How does a nanobody grip a largely helical surface where greasy side chains lie among amides and charges? Covering the former can be rewarding, but burying the latter without a partner usually carries a cost. The target here is the protein component of bacterial ribonuclease P. All structures and changes in binding described below come from computation, not from measurement.

Target sequence: MEQTLGKPERLNKRDFRYTKWAKAGRTPHFLLFKSKNEMSMKRFGVVVSRKVKGAVKRNRIKRLLREFFRLNKQLFGECVNYSVRVTRMPSSVTWDTVSREMQSLVVKAVKE

Starting nanobody: EVQLVESGGGLVQAGGSLRLSCVASGITLKGNINAWYRQPPGNERDWVATILLDIKKYADSVKGRFTVSRDNAKNTLYLQMNSLEPEDTATYYCWDTLSNIWGQGTLVTVSS

A model of the two together, with the target as the first chain:
């Protein structure tokens, strides 16, 4: 079996990789980045730093962050890609702790 | 026990105005993301308005006609609805992001 896949998939990823990210805010455990997109849609991604260990907590915090985006889409800009990087794991990974920090990030992102 | 109680709904003629209230008990609304949703008869629940601190966002269908506000001393969320249209007929629900709690709803009927 021979692999011949190549450039079309890399070109798509290359297009996204060349998106210029701007820092939109920071909290103790999260960094928020944003960039414009041309797709008339909102996109949201979560990146957990590889220094943050624990598969269960990593999956839980990703789920909570995606749920926050889903429930609060109207606070995020149209035609904008968002990326949240988890730089440290909160001591308590709950909806309350995640949504409080995300609310502050949203305020920072909108004001700037 | 955490509760959100909507009131202020009723029957109004097109072009009229109503003010909806949502009184919270068992939780504090200050600092949270709060929203109004509506469910037209036979349809899914649609987003109407969101408030976070001094940030207010509205669905396109209600911009310029509806205003969301919050009285933190009374722990009450408001929706001022002006220039009402028959398409605004729905049960209106308030929501608090941190507790992820919905109210029971208040019916608004706009007659032509």
């Amino acid at each position: 079996m021979e692999q011949t896949l190549g450039k079309p998939e890399r070109l798509n990823k290359r297009d996204f990789r060349y998106t210029k990210w701007a820092k939109a805010g920071r909290t103790p455990h999260f960094l928020l980045f944003k960039s414009k997109n041309e797709m008339s849609m909102k996109r949201f991604g979560v990146v957990v730093s590889r220094k943050v260990k624990g598969a269960v907590k990593r999956n839980r915090i990703k789920r909570l962050l995606r749920e926050f985006f889903r429930l609060n889409k109207q606070l995020f800009g149209e035609c904008v890609n968002y990326s949240v990087r988890v730089t440290r794991m909160p001591s308590s990974v709950t909806w309350d702790t995640v949504s409080r920090e995300m609310q502050s990030l949203v305020v920072k992102a909108v004001k700037e | 026990e955490v509760q959100l109680v909507e009131s202020g709904g009723g029957l109004v003629q097109a072009g009229g105005s109503l003010r909806l209230s949502c009184v919270a008990s068992g939780i504090t609304l200050k600092g949270n993301i709060n929203a109004w949703y509506r469910q037209p008869p036979g349809n899914e629940r649609d987003w109407v308005a969101t408030i976070l601190l001094d940030i207010k966002k509205y669905a396109d269908s209600v911009k310029g006609r509806f205003t969301v506000s919050r009285d933190n001393a009374k722990n009450t969320l408001y929706l001022q609805m002006n220039s009402l249209e028959p398409e605004d007929t729905a049960t209106y629900y308030c929501w608090d992001t941190l507790s992820n709690i919905w109210g029971q709803g208040t019916l608004v009927t706009v007659s032509s």

Residues are numbered sequentially along each chain, not by an antibody scheme. Substitutions are always in the binder, and each variant is compared with the reference, the best design so far.

Q: What does G31N do in CDR1?

A: It is predicted to be harmless, and the reference stays. Glycine and asparagine both only graze the target's Q103, so the added amide appears to find little to do.

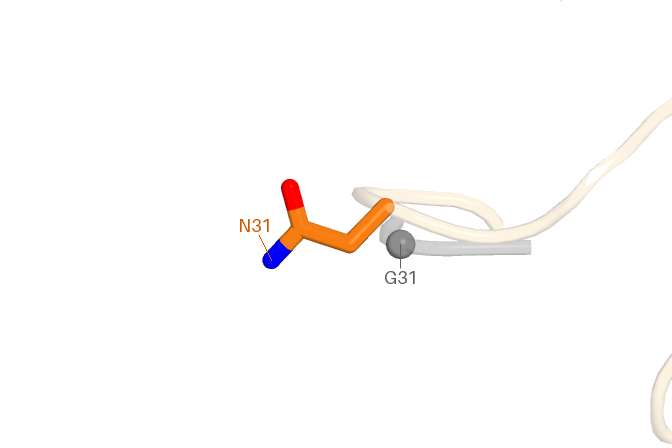
G31N, with no target residue near enough to draw; in all close-ups the old side chain is gray, the new one orange and target residues blue. In every panel, a dashed line is a polar contact in that particular model; the text goes by what most predictions agree on, which may be fewer bonds.

Q: How does L98T fare in CDR3?

A: Predicted affinity is higher, and this variant becomes the reference. Leucine lies against the target's D96 and R100. Threonine gives that up, keeps the backbone hydrogen bond to the target's W95 and adds a bond to its Q103, which may suit this polar patch. Elsewhere, binder N32 gains a hydrogen bond to R100, while binder I33 and T50 lose theirs to Q103 and Q74.

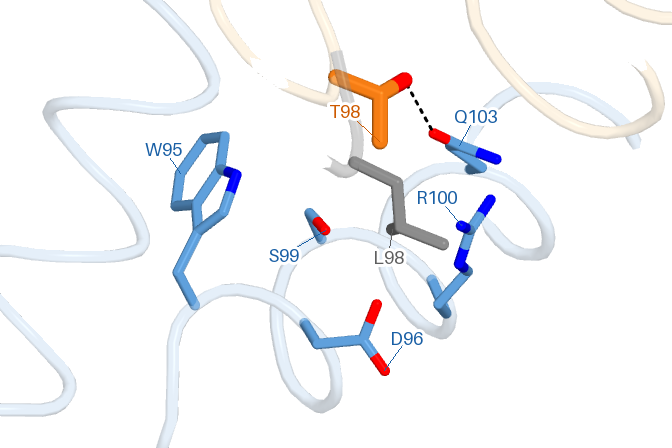
L98T beside target W95, D96, S99, R100 and Q103.

Q: What about K57R in CDR2?

A: The prediction is essentially unchanged, so lysine stays. It merely brushes the target's Q74 and L75, and arginine does the same while also skimming V110. Neither long, positive side chain seems much engaged.

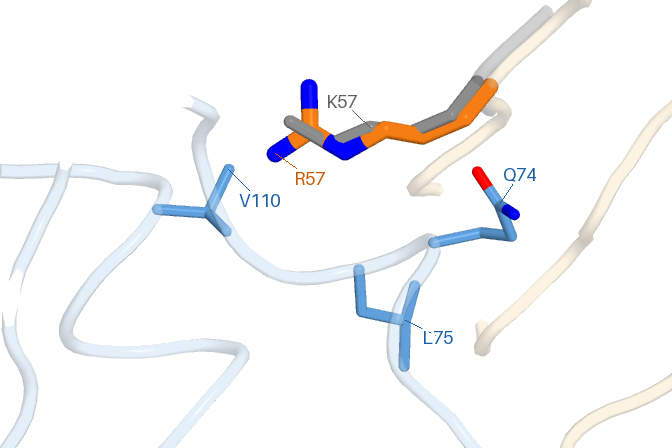
K57R near target Q74, L75 and V110.

Q: What happens with T98D?

A: It is predicted to be very harmful. Threonine bonds to the target's W95 and Q103, whereas the aspartate variant has no reliable modelled placement. Repulsion from the target's D96 is a plausible cause, despite the positive R100 nearby.

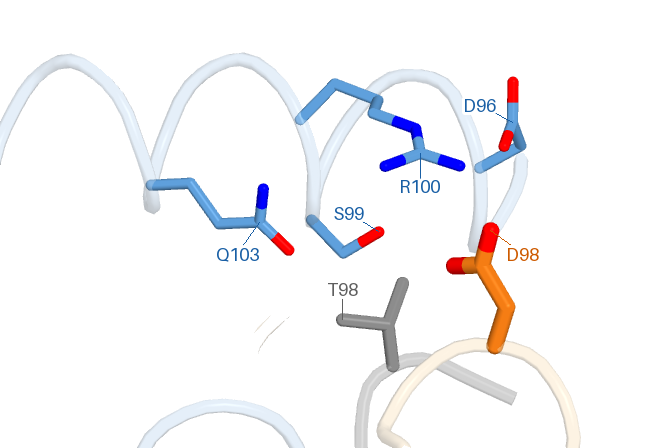
T98D laid onto the earlier design's pose, with target D96, S99, R100 and Q103.

Q: How does T97N, next door, compare?

A: It comes out ahead in the prediction and is carried forward. Threonine hydrogen-bonds to the target's N72. Asparagine keeps that partner, reaches S99 and Q103 too, and bonds through the backbone to the target's W95. An amide both donates and accepts hydrogen bonds, which probably suits this cluster. Binder I33 regains its backbone bond to Q103 and T98 settles against R100, although the binder's N32 bond, T98 backbone bond and I55 contact with V107 are lost.

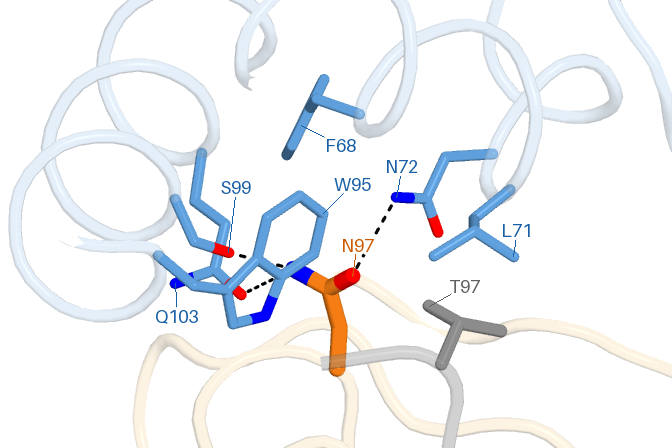
T97N among target F68, L71, N72, W95, S99 and Q103.

Q: With N97 in place, what does T98L do?

A: The reversal is predicted to be harmless, and threonine is retained. Both residues now rest on the target's D96 and R100. Leucine trades the Q103 bond for a backbone bond to the target's W95, and binder I55 recovers V107. Threonine's earlier advantage seems to depend on its neighbours, perhaps because N97 now also serves Q103.

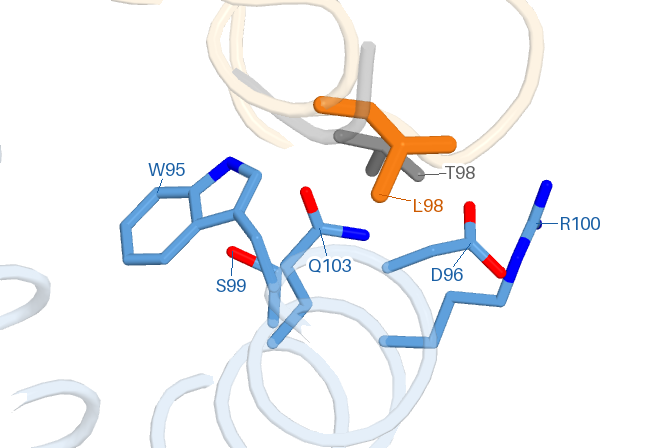
T98L beside target W95, D96, S99, R100 and Q103.

Q: What is the effect of N97L?

A: Predicted affinity is lower. Leucine is similar in size to asparagine and nestles against the target's F68, L71, N72, W95 and Q103, keeping the backbone bond. However, it cannot make the side-chain bonds to N72, S99 and Q103. The added packing apparently fails to repay them, even with binder I55 and T98 regaining contacts.

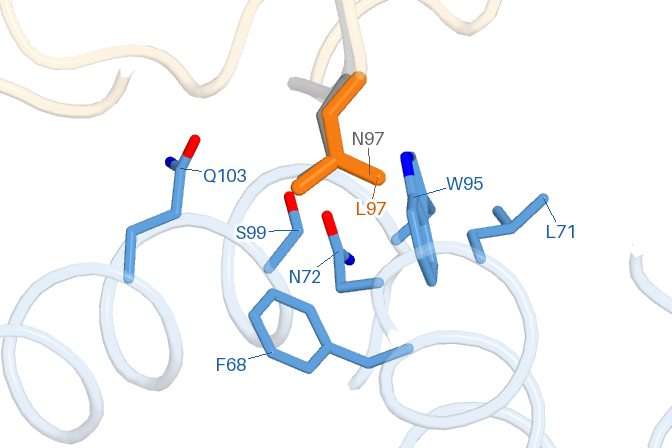
N97L among target F68, L71, N72, W95, S99 and Q103.

Q: And I55L, in CDR2?

A: This variant falls behind in the prediction. Both isomers touch the target's V110, so the contacts do not explain the difference. Isoleucine's branch close to the backbone may better support the local shape.

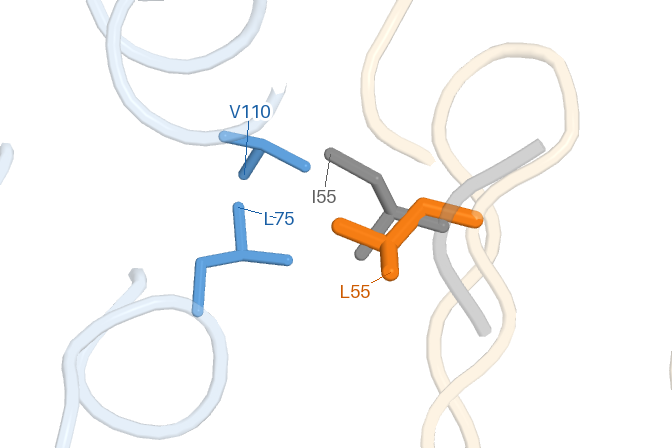
I55L near target L75 and V110.

Q: How does N97H perform?

A: Predicted affinity is much lower. Histidine keeps the hydrogen bond to the target's N72 and presses on F68, L71, W95 and S99, but the bonds to S99, Q103 and W95 disappear. Polarity alone seems insufficient, and the ring is probably too bulky or rigid to stand in for the amide.

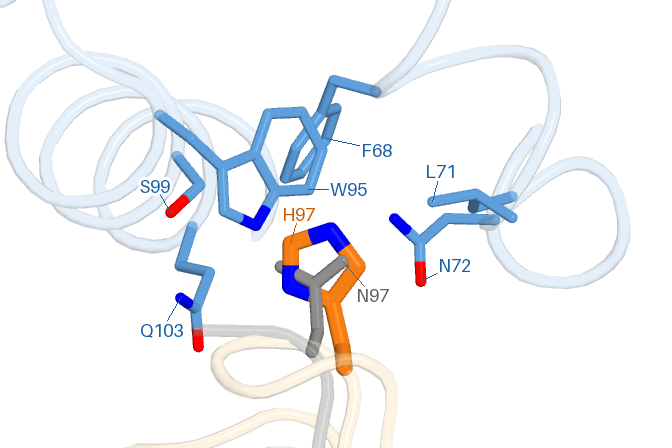
N97H among target F68, L71, N72, W95, S99 and Q103.

Q: What follows from L52N in CDR2?

A: The substitution is predicted to be severely harmful. Leucine covers the target's V106 and V107, and with asparagine the complex cannot be modelled with confidence. Valine side chains offer an amide no hydrogen bonds, so the likely problem is loss of a hydrophobic anchor.

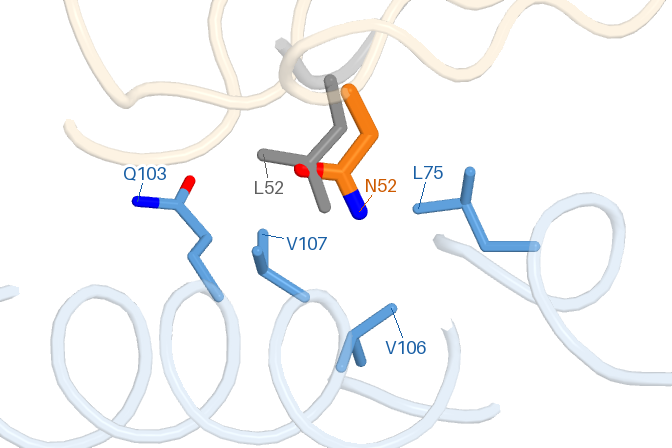
L52N laid onto the earlier design's pose, with target L75, Q103, V106 and V107.

Q: What does I55F bring?

A: It comes out far behind in the prediction. Isoleucine sits on the target's V110, while phenylalanine lies on L75 instead. Binder Y37 and K57 gain bonds to the target backbone, but binder L52 shifts from V106 to Q103, and N97 and T98 lose their Q103 bonds. The ring appears to unsettle the wider interface.

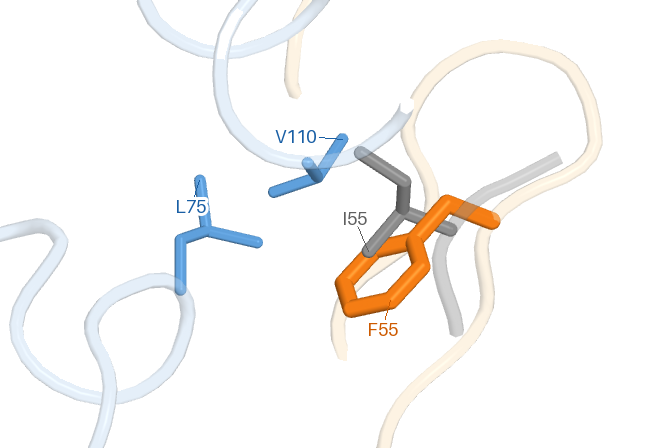
I55F near target L75 and V110.

Q: How about N100F in CDR3?

A: Predicted affinity hardly moves, and asparagine stays. It only skims the target's W95, whereas phenylalanine leans on both that residue and L71, and binder N97 also closes against the tryptophan. Extra hydrophobic contact here brings no evident return.

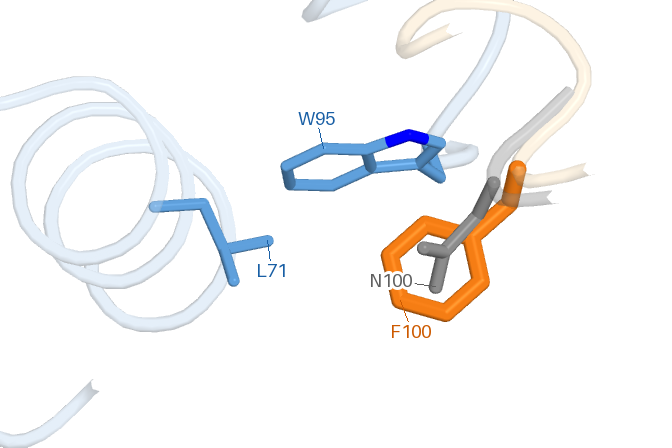
N100F near target L71 and W95.

Q: What does L53A change in CDR2?

A: It is predicted to be helpful and gives the new reference. Alanine still touches the target's V107 with just a methyl group. Binder L52 gains contact with Q103, and N97 with the target's W95, suggesting that shedding bulk lets the nanobody sit more snugly.

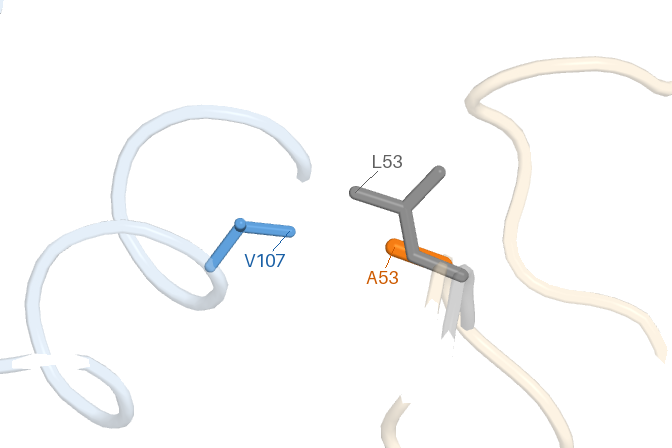
L53A beside target V107.

Q: Where does L52P land?

A: Far behind the reference in the prediction. Leucine now spans the target's L75, Q103, V106 and V107, while the proline variant yields no trustworthy binding arrangement. Proline is nonpolar but has less reach and constrains the backbone, so it presumably cannot provide the same anchor.

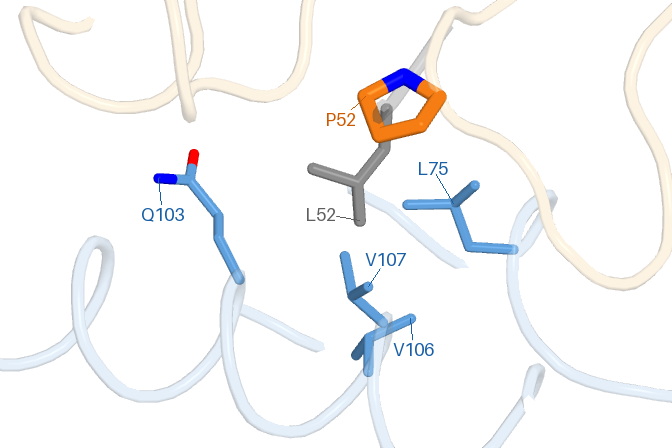
L52P laid onto the earlier design's pose, with target L75, Q103, V106 and V107.

Q: What is the result of T98Q?

A: Predicted affinity drops sharply. Glutamine keeps threonine's contacts with the target's D96, R100 and Q103 and adds hydrogen bonds to its W95, D96 and S99. Yet binder N97 loses its S99 bond and its packing on the target's W95, and the binder's own W95 leaves N72. The long polar side chain may compete with N97, making its bonds at a neighbour's expense.

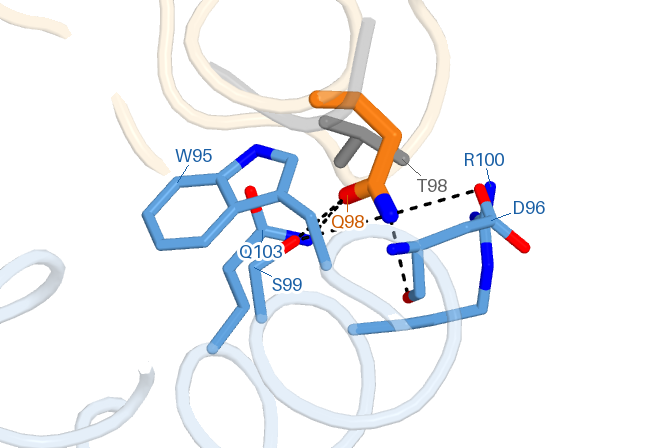
T98Q beside target W95, D96, S99, R100 and Q103.

Q: How does I55Y turn out?

A: It is predicted to be strongly harmful. Tyrosine keeps isoleucine's contact with the target's V110, and binder K57 gains a bond to the Q74 backbone. But binder L52 loses L75, and N97 loses its S99 bond and its packing on the target's W95. As with phenylalanine, a ring here seems to displace contacts elsewhere.

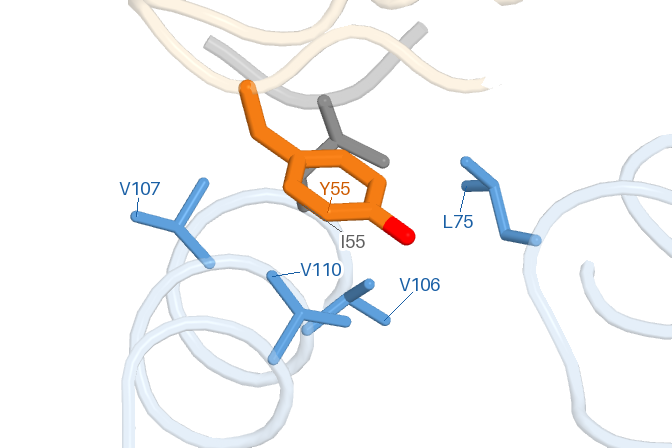
I55Y near target L75, V106, V107 and V110.

Q: What does I33L do in CDR1?

A: Predicted affinity is lower. Both residues pack against the target's F68, N72, L75 and Q103 and bond to Q103 through the backbone. Binder T50 gains a bond to Q74 and I55 reaches V107, but G31 loses its backbone bond to Q103, L52 leaves L75, and N97 no longer packs on the target's W95. The altered branching may nudge these neighbours out of place.

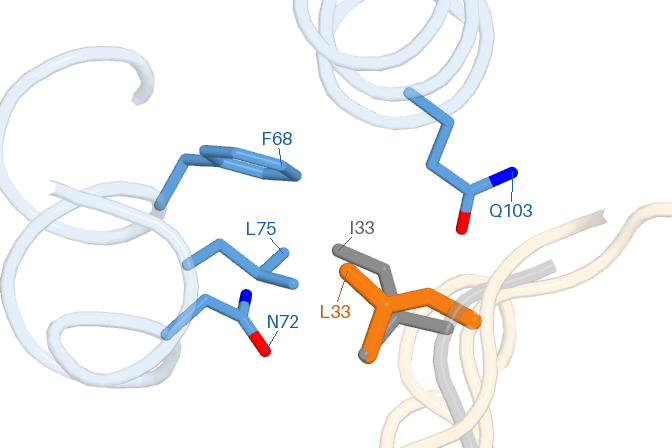
I33L among target F68, N72, L75 and Q103.

The best design overall carries L53A+T97N+L98T. It comes out far ahead of the start in the prediction, with a confidently modelled interface.

Final nanobody: EVQLVESGGGLVQAGGSLRLSCVASGITLKGNINAWYRQPPGNERDWVATILADIKKYADSVKGRFTVSRDNAKNTLYLQMNSLEPEDTATYYCWDNTSNIWGQGTLVTVSS

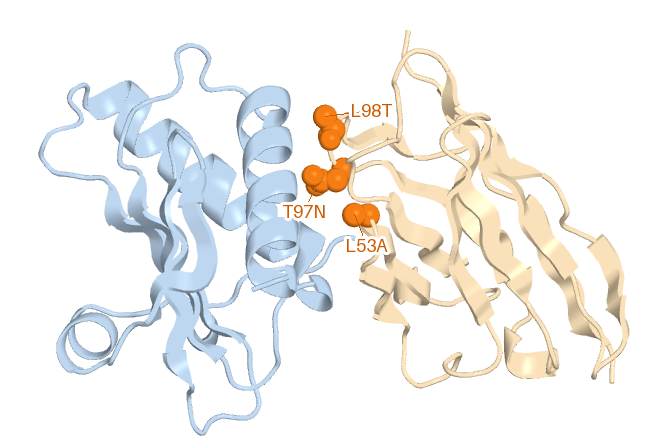
The final complex, with the target pale blue, the binder pale orange and the side chains that differ from the start as orange spheres.

Q: What does this target want from a binder?

A: The predictions favor closely fitting aliphatic side chains over the hydrophobic patch: binder I33 on the target's F68 and L75, L52 across L75, V106 and V107, and I55 on V110, with a small alanine at binder position 53 against V107. At the polar cluster they favor an asparagine at binder position 97, bonding to the target's N72, S99 and Q103. Beside it, threonine at 98 serves well, as does leucine once N97 is present. The substitutions tried at binder positions 31, 57 and 100 make little predicted difference.

The predictions argue against leucine at binder position 33, asparagine or proline at 52, leucine and especially aromatic rings at 55, leucine or histidine at 97, and aspartate or glutamine at 98. Added contacts are not enough in themselves, and each substitution is best judged together with what it does to its neighbours.